# Single and paired substitutions in a nanobody against a DUF4252 domain-containing protein

The site addressed here poses a mixed chemical problem. Its center is greasy and rich in aromatic rings, which calls for a binder with broad nonpolar surface. Around that center lie exposed backbone groups that want hydrogen-bonding partners, and a helix carrying both basic and acidic side chains. A good binder has to cover the rings without leaving the polar groups unsatisfied.

The target is a DUF4252 domain-containing protein from Bacteroidota, and the binder is a nanobody. Every structure and every binding outcome below is computed by a predictive model; none has been measured.

Target sequence: MAIRKSKEKKLQVQDTLENVREKSMSALNQGGFKKIENNDNLNQIRAKFNNFFVVGNIEIIFAKNDDGVDINLKSTANADNIFALFSSPNDKIMKSFTDNY

Starting nanobody sequence: QVQLQESGGGLVQPGGSLRLSCAASGDTSGIIADGWYRQSPGKQRELVATILLGGTTYHVYSVKGRFTISRENAKNAWYLQMNSLKPEDTGVYYCHAAFRDYRESWGQGTQVTVSS

Structure prediction before any mutation:
Amino acid sequence: MAIRKSKEKKLQVQDTLENVREKSMSALNQGGFKKIENNDNLNQIRAKFNNFFVVGNIEIIFAKNDDGVDINLKSTANADNIFALFSSPNDKIMKSFTDNY
Amino acid sequence: QVQLQESGGGLVQPGGSLRLSCAASGDTSGIIADGWYRQSPGKQRELVATILLGGTTYHVYSVKGRFTISRENAKNAWYLQMNSLKPEDTGVYYCHAAFRDYRESWGQGTQVTVSS
């Protein structure tokens, strides 16, 4: 049984919900995420991020506010001892999204 | 920036052997995993073998016992000795380096063809 750890991050952008959702989908595709699942009713996108070194997923939840949209990111990844020399796999998942947004 | 260059690919009969070499140049500090991937036509690129900074190696099951990854630190080079080659080993082989922050560098690829 693999040990799973999560990290959360909140982004705040001055943009419409429609545009934020579109940019988020684009960022996931460019970041190499797979099985992207969009649930408009929950303002939620989920996607998987899997390779030899990192096995995990990201959940994105959008919330409108007075100045735009909050983007709430939650990554979850397997922690595995054989990769102890690498940095946090959750940091990789987060960066793969945020670098492409 | 790190540049990776493969060599040693070619055409070989089933049961034969090849040795692939990867030479790394540029800033190789920070590499903690060296490896080989391969891609057959119509399929996704897959891991073949990797060697970690401490010397631990991993080989995918389909090549275990037939392929051996090794590293020559003084030359910034790593190798894939491929023995008992089978037609299903045919593909483009890429050398690969991974950094602590999961950045990756790839070679351009070398063709390996196993056919009678």

Residues are numbered sequentially along each chain. On the target, loop residues F52, F53, I82, F83, L85 and F86 form the greasy center, S87 and S88 offer polar groups, and P89, D91, K92 and K95 belong to the neighboring helix. In the starting nanobody, the first baseline, CDR3 residues R100 and Y102 make the most contacts, while I32, A33, L47, T50, L53 and Y58 pack around them. Each mutant is compared with the baseline of its moment.

1. Mutant 1 carries Y102->W in CDR3, and it is predicted to improve binding. In the baseline, Y102 lies across target residues F53, V54, F86, S87, P89 and K92, and its side chain hydrogen-bonds to the backbone of S87. W102 keeps all of this, reaches D91, and adds hydrogen bonds to S87 and to the backbone of S88. Binder E104 also gains a salt bridge with target K92, while H96 and A98 let go of F53. The larger aromatic surface of tryptophan probably suits this mixed patch. Mutant 1 becomes the baseline.

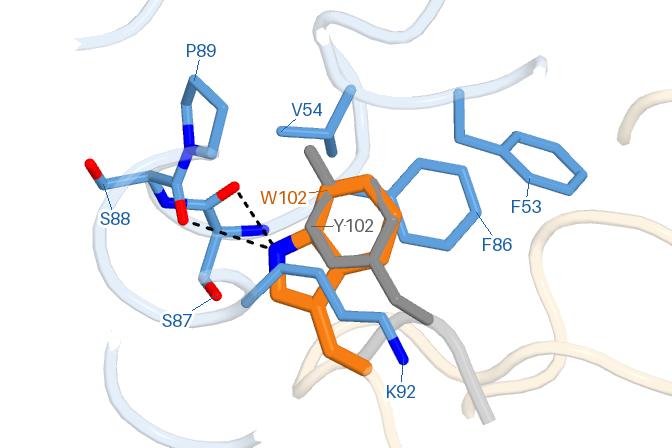
Close-up of Y102->W, with the old side chain gray, the new one orange, and target residues F53, V54, F86, S87, S88, P89 and K92 blue. Only one of the repeated predictions is pictured each time, with dashes for its possible hydrogen bonds; the description keeps to bonds found in a majority of the models.

2. Mutant 2 combines A98->M + F99->Y, neighbors in CDR3, and comes out ahead in the prediction. A98 packs only on target F86; M98 covers both F86 and F53. Position 99 grazes F86 before and after. Elsewhere, binder Y58 gives up its contact with I82. The longer nonpolar side chain of methionine is a plausible source of the gain, but the two substitutions are not separated here. Mutant 2 is the new baseline.

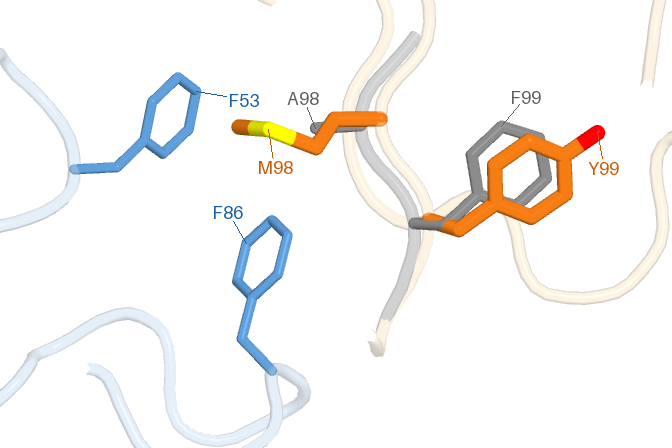
Close-up of A98->M + F99->Y with target residues F53 and F86.

3. Mutant 3 carries W102->Y, restoring the starting residue at that position, and is predicted to impair binding. Y102 still packs on target V54, F86, P89 and K92 and still hydrogen-bonds to the backbone of S87. It loses the packing on F53 and D91, along with the other hydrogen bonds to S87 and S88. As a single change, this isolates the preference for tryptophan over tyrosine, which probably reflects the smaller surface of tyrosine. The baseline stays as it was.

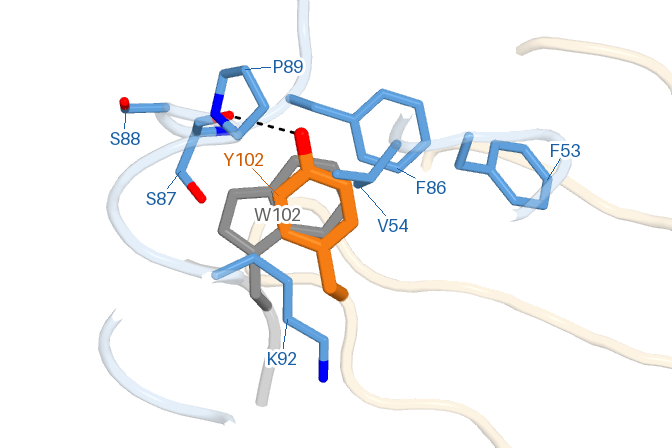
Close-up of W102->Y with target residues F53, V54, F86, S87, S88, P89 and K92.

4. Mutant 4 pairs A33->W in CDR1 with L52->F in CDR2, and its predicted affinity is essentially unchanged. The new rings do find partners: W33 packs on target F53, F83, F86 and S87, where A33 touches only F53, and F52 of the binder packs on I82, F83 and F86, where L52 has only F83. However, the whole binder shifts, and I32 loses both L85 and F86. New contacts may simply be paid for by old ones. The baseline is kept.

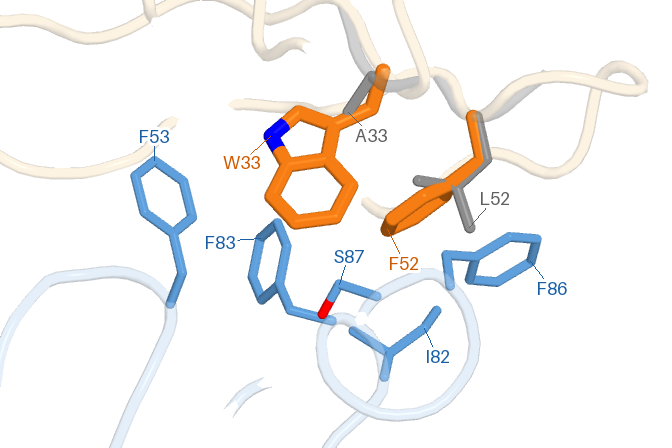
Close-up of A33->W + L52->F, with the old binder laid onto the new pose and target residues F53, I82, F83, F86 and S87.

5. Mutant 5 carries D101->G + W102->A, and it is strongly disfavored by the calculation. In the baseline, D101 lightly touches target S87 and K95, while W102 supplies broad packing and several hydrogen bonds. The model no longer places this mutant with confidence, so no new contacts can be read. Alanine offers neither the aromatic surface nor the side-chain hydrogen bonds of tryptophan, a likely part of the loss, though the share due to D101->G is unknown. The baseline does not change.

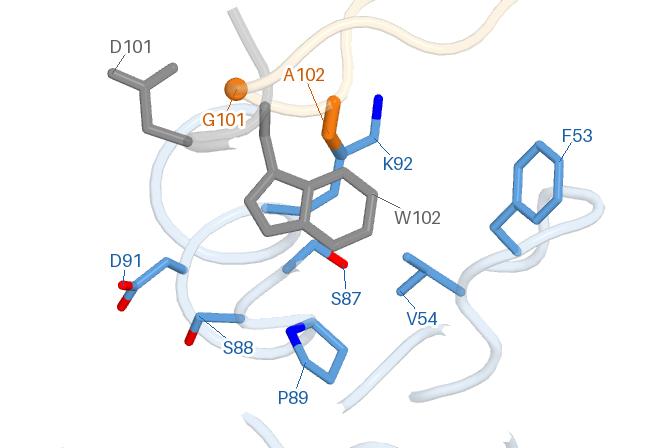
Close-up of D101->G + W102->A with target residues F53, V54, S87, S88, P89, D91 and K92.

6. Mutant 6 carries D101->K alone, and is expected to reduce affinity by a large margin. The acidic side chain of D101 sits lightly against target S87 and K95. K101 instead forms a hydrogen bond from its backbone to S87, and L52, L53 and H96 pick up packing on the phenylalanines. Against these gains, I32 loses L85, M98 loses F86, and R100 loses its side-chain hydrogen bond to the backbone of L85. Placing a positive charge near the target's lysines is a probable cause. The baseline remains in place.

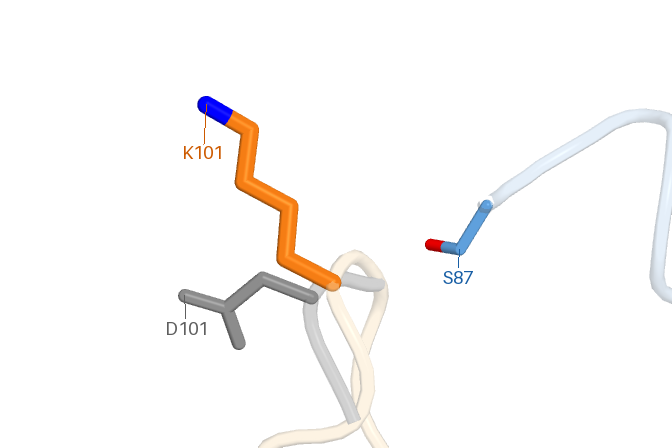
Close-up of D101->K with target residue S87.

7. Mutant 7 combines M98->A + W102->Y, returning two CDR3 positions to their starting residues, and falls behind the baseline in the prediction. A98 still packs on target F53 and F86. Y102 keeps most of the packing but not D91, and retains only the hydrogen bond to the backbone of S87. The salt bridge between binder E104 and target K92 is also gone, while A33 gains F86 and H96 gains F53. The smaller side chains probably cover the site less well, although the pair cannot be divided. The baseline holds.

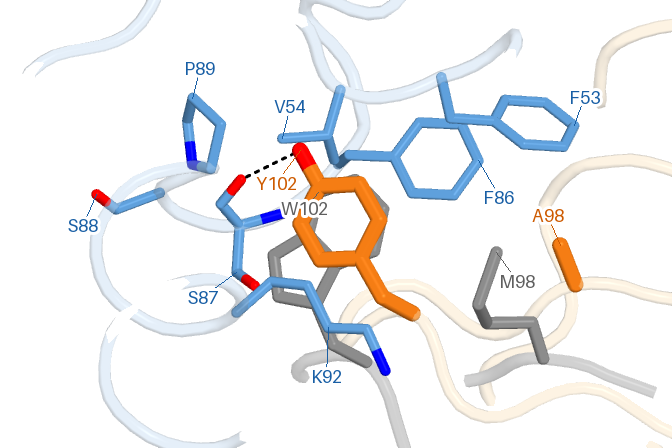
Close-up of M98->A + W102->Y with target residues F53, V54, F86, S87, S88, P89 and K92.

8. Mutant 8 carries Y99->F + W102->S, and its predicted binding is far weaker. Y99 only grazes target F86 in the baseline, whereas W102 spans F53, V54, F86, P89, D91 and K92. No reliable placement emerges for the mutant, so its contacts cannot be compared. Serine can hydrogen-bond but is much too small to replace the aromatic surface of tryptophan, which may account for much of the loss. The baseline is not replaced.

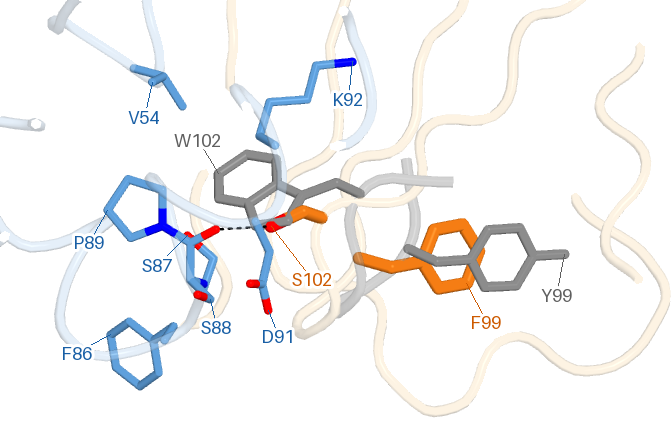
Close-up of Y99->F + W102->S with target residues V54, F86, S87, S88, P89, D91 and K92.

9. Mutant 9 carries the single substitution M98->V, and comes out far behind in the prediction. M98 packs on target F53 and F86; with V98, the model loses its confident view of the complex. Valine is nonpolar too, so polarity is not the issue. Nor is shortness alone a sufficient reason, since the still smaller A98 of mutant 7 costs less even alongside a second change. The contacts leave this result unexplained. The baseline stands.

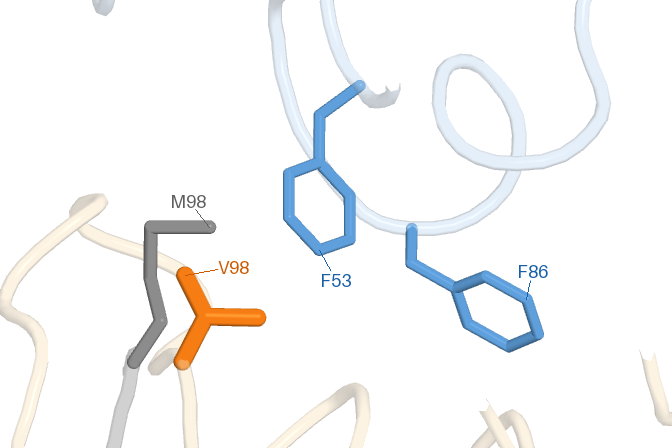
Close-up of M98->V with target residues F53 and F86.

10. Mutant 10 carries Y99->F + W102->Y, and is predicted to impair binding severely. F99 grazes target F86 just as Y99 does. Y102 loses F53, D91 and all side-chain hydrogen bonds except the one to the backbone of S87, while H96 gains F53. Mutant 3, with W102->Y alone, loses less, so adding F99 coincides with a deeper drop. The contacts at position 99 do not show why. The baseline carries on.

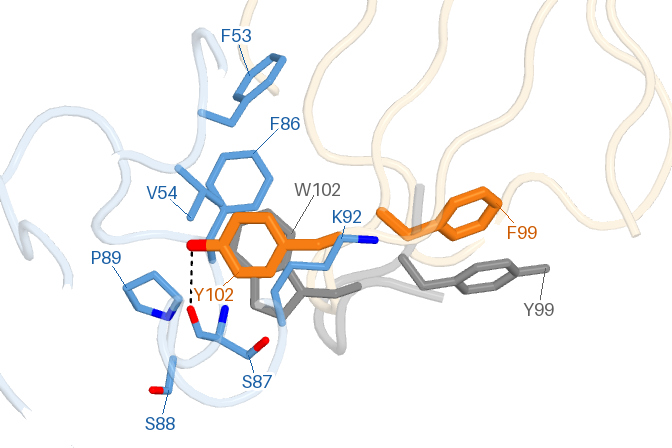
Close-up of Y99->F + W102->Y with target residues F53, V54, F86, S87, S88, P89 and K92.

11. Mutant 11 joins L52->Y in CDR2 to R100->S in CDR3, and the calculation disfavors it heavily. L52 packs on target F83. R100 packs on F86, hydrogen-bonds through its side chain to the backbone of L85, and through its own backbone to S87. The mutant has no trustworthy pose. Serine is too short and uncharged to stand in for arginine, a likely contributor, but L52->Y may matter as well. The baseline is retained.

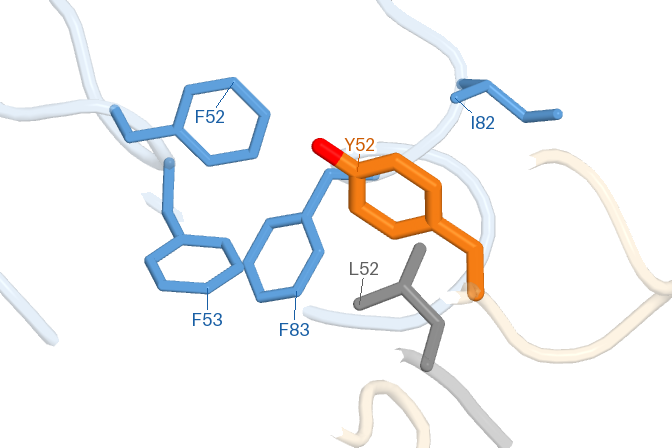
Close-up of L52->Y with target residues F52, F53, I82 and F83.

12. Mutant 12 carries M98->S + R100->K, and is expected to reduce affinity greatly. M98 provides nonpolar cover for target F53 and F86, and R100 bonds to the backbone of L85 while packing on F86. Again the model cannot settle the complex. Serine puts a small polar group where the target offers rings, and lysine keeps the charge of arginine but has fewer hydrogen-bonding groups. Either change could be responsible. The baseline is unaltered.

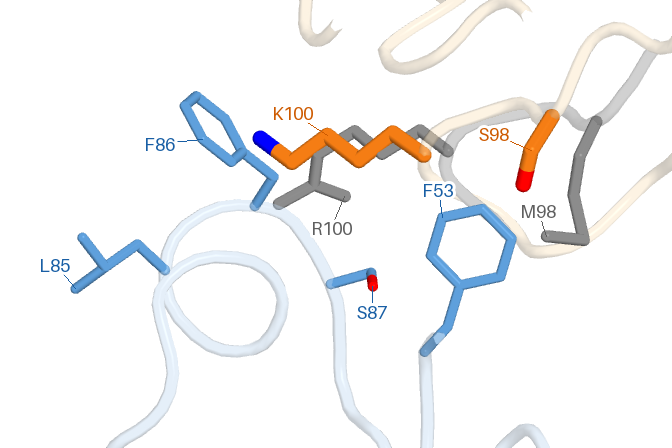
Close-up of M98->S + R100->K with target residues F53, L85, F86 and S87.

13. Mutant 13 pairs I32->M in CDR1 with G54->I in CDR2, and is favored by the calculation. M32 packs on target L85 and F86, exactly as I32 does. G54 has no steady contact with the target, whereas I54 packs on L85. Added nonpolar surface beside a leucine is a reasonable explanation, and I54 supplies the only new contact, but the pair is tested only together. Mutant 13 takes over as the baseline.

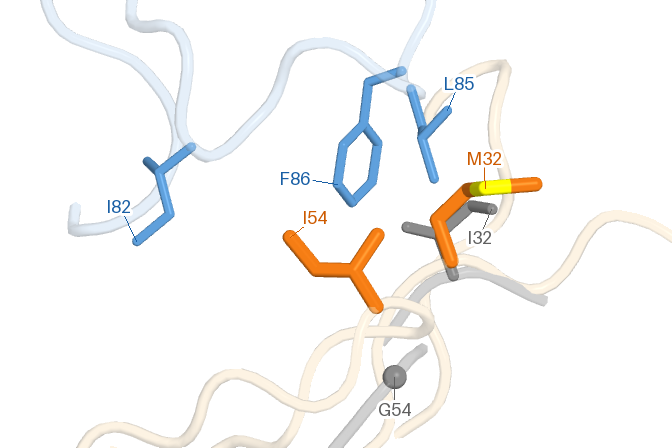
Close-up of I32->M + G54->I with target residues I82, L85 and F86.

14. Mutant 14 carries R100->K + W102->D, and its predicted affinity drops sharply. The baseline relies on R100 for packing on target L85 and F86 and for hydrogen bonds to L85 and S87, and on W102 for the broad contact reaching K92. Neither replacement can be placed with confidence. Aspartate is small and charged, so it probably cannot cover the nonpolar part of the patch, even with K92 close by. The effect of R100->K is not isolated. The baseline survives.

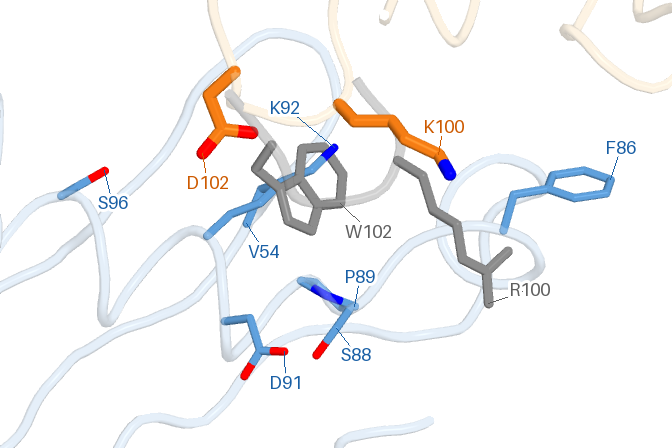
Close-up of R100->K + W102->D with target residues including V54, F86, S88, P89, D91 and K92.

15. Mutant 15 combines Y58->N in CDR2 with E104->L in CDR3, and is predicted to bind much less well. Y58 packs on target F52, and E104 forms a salt bridge with K92. The predicted complex becomes too uncertain to interpret. Asparagine lacks an aromatic ring and leucine lacks a charge, so both original interactions are probably forfeited, in proportions that this pair cannot reveal. The baseline is unchanged.

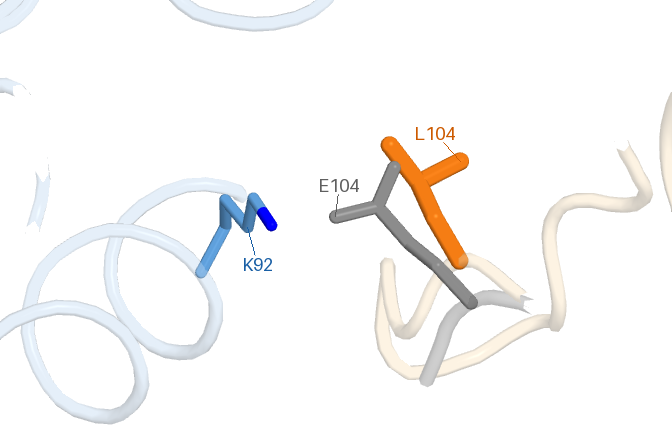
Close-up of E104->L, with the mutant laid onto the earlier design's pose and target residue K92.

16. Mutant 16 carries L53->V + T56->V, both in CDR2, and lands far behind the baseline in the prediction. The direct changes are modest: L53 grazes target L85 while V53 grazes F86, and V56 loses the slight touch of T56 on I82. I54 gains I82, and W102 gains packing on S87. The larger losses lie elsewhere, as M32 leaves L85, M98 leaves F86, and R100 gives up its side-chain bond to the backbone of L85. Why such mild substitutions accompany them is not evident. The baseline persists.

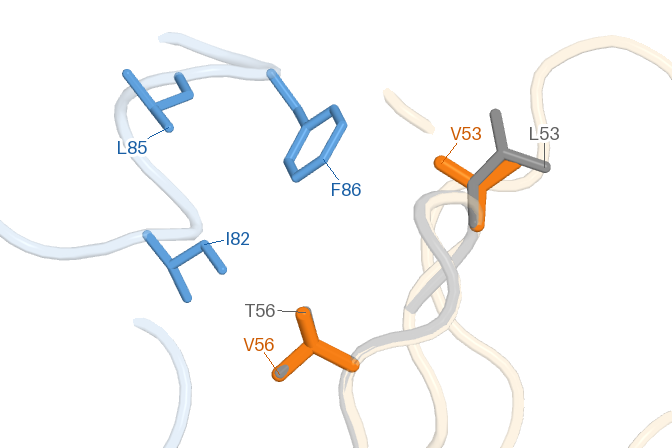
Close-up of L53->V + T56->V with target residues I82, L85 and F86.

17. Mutant 17 carries D101->L alone, and is predicted to impair binding. D101 lightly touches target S87 and K95; L101 hydrogen-bonds to S87 through its backbone. M32 gains F83, L52 gains F52 and H96 gains F53, but M32 loses L85, M98 loses F86, and R100 loses the backbone of L85. Removing the negative charge near K95 may contribute. The deficit is smaller than for D101->K, which fits a charge effect, though that mutant was made on an earlier baseline. The baseline is kept once more.

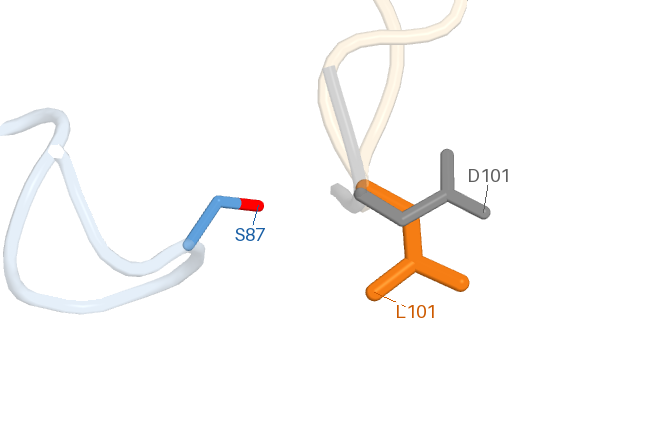
Close-up of D101->L with target residue S87.

18. Mutant 18 carries R100->W + W102->H, and the calculation disfavors it by a wide margin. R100 joins packing on target L85 and F86 to hydrogen bonds with L85 and S87, and W102 covers the patch from F53 to K92. The mutant yields no dependable contacts. Tryptophan lacks the positive charge of arginine, and histidine, though aromatic, is smaller than tryptophan. Both losses are plausible causes, and they cannot be told apart. The baseline is not displaced.

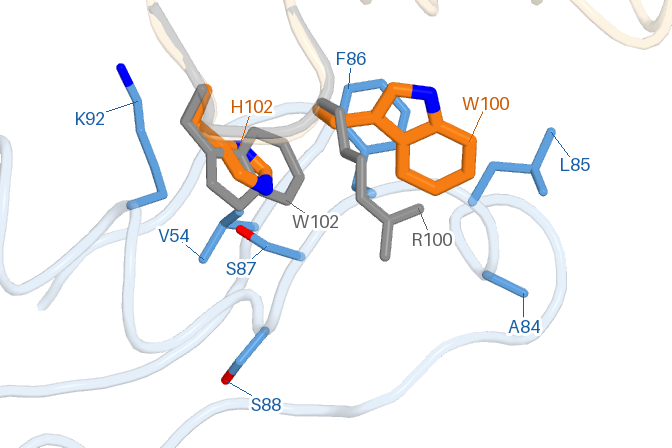
Close-up of R100->W + W102->H, with the mutant laid onto the earlier design's pose and target residues including V54, L85, F86, S87, S88 and K92.

The best design overall is mutant 13, which carries I32->M, G54->I, A98->M, F99->Y and Y102->W relative to the start. Its predicted binding is far better than that of the starting nanobody, and its modelled interface is held with moderate confidence.

Final nanobody sequence: QVQLQESGGGLVQPGGSLRLSCAASGDTSGIMADGWYRQSPGKQRELVATILLIGTTYHVYSVKGRFTISRENAKNAWYLQMNSLKPEDTGVYYCHAMYRDWRESWGQGTQVTVSS

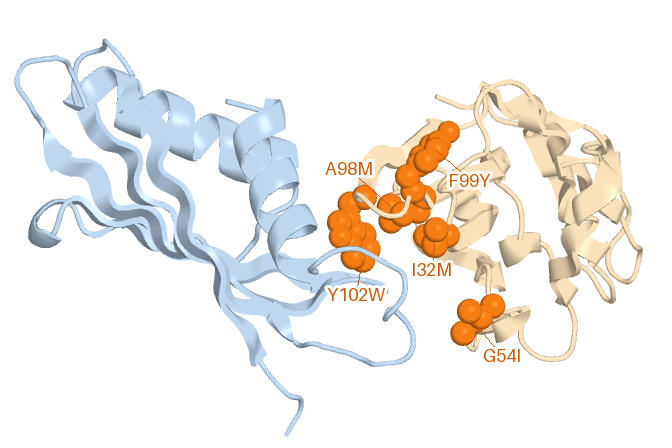
The whole final complex, with the target pale blue, the binder pale orange, and the side chains that differ from the start shown as orange spheres.

Taken together, the predictions favor a binder that covers this target's phenylalanines and also answers the polar groups beside them. Position 102 carries much of the interface and wants a large aromatic side chain that can hydrogen-bond. Tryptophan is preferred to tyrosine in a direct comparison, and every mutant with alanine, serine, aspartate or histidine there falls far behind, always with a second change present. Position 100 appears to want arginine, which packs on L85 and F86 and bonds to the backbone of L85; lysine, serine and tryptophan all accompany large losses, though never alone.

Position 98 favors methionine against F53 and F86. Valine is clearly disfavored there, and alanine and serine appear only in weaker pairs. Position 101 is best left acidic near K95: leucine costs affinity in the prediction, and lysine costs more. The pairing of E104 with K92 and the packing of Y58 on F52 look worth keeping, on the evidence of one joint mutant. Tyrosine at 99 seems safer than phenylalanine, for reasons the contacts do not show.

At the edge of the site, nonpolar side chains at 32 and 54 suit L85, with the credit shared between them. Extra aromatic bulk at 33 and 52 brings no predicted gain when it shifts the binder. The predictions also advise against trimming L53 and T56 together, and against judging any substitution by its own contacts alone, since several losses appear at M98, R100 and position 32 instead.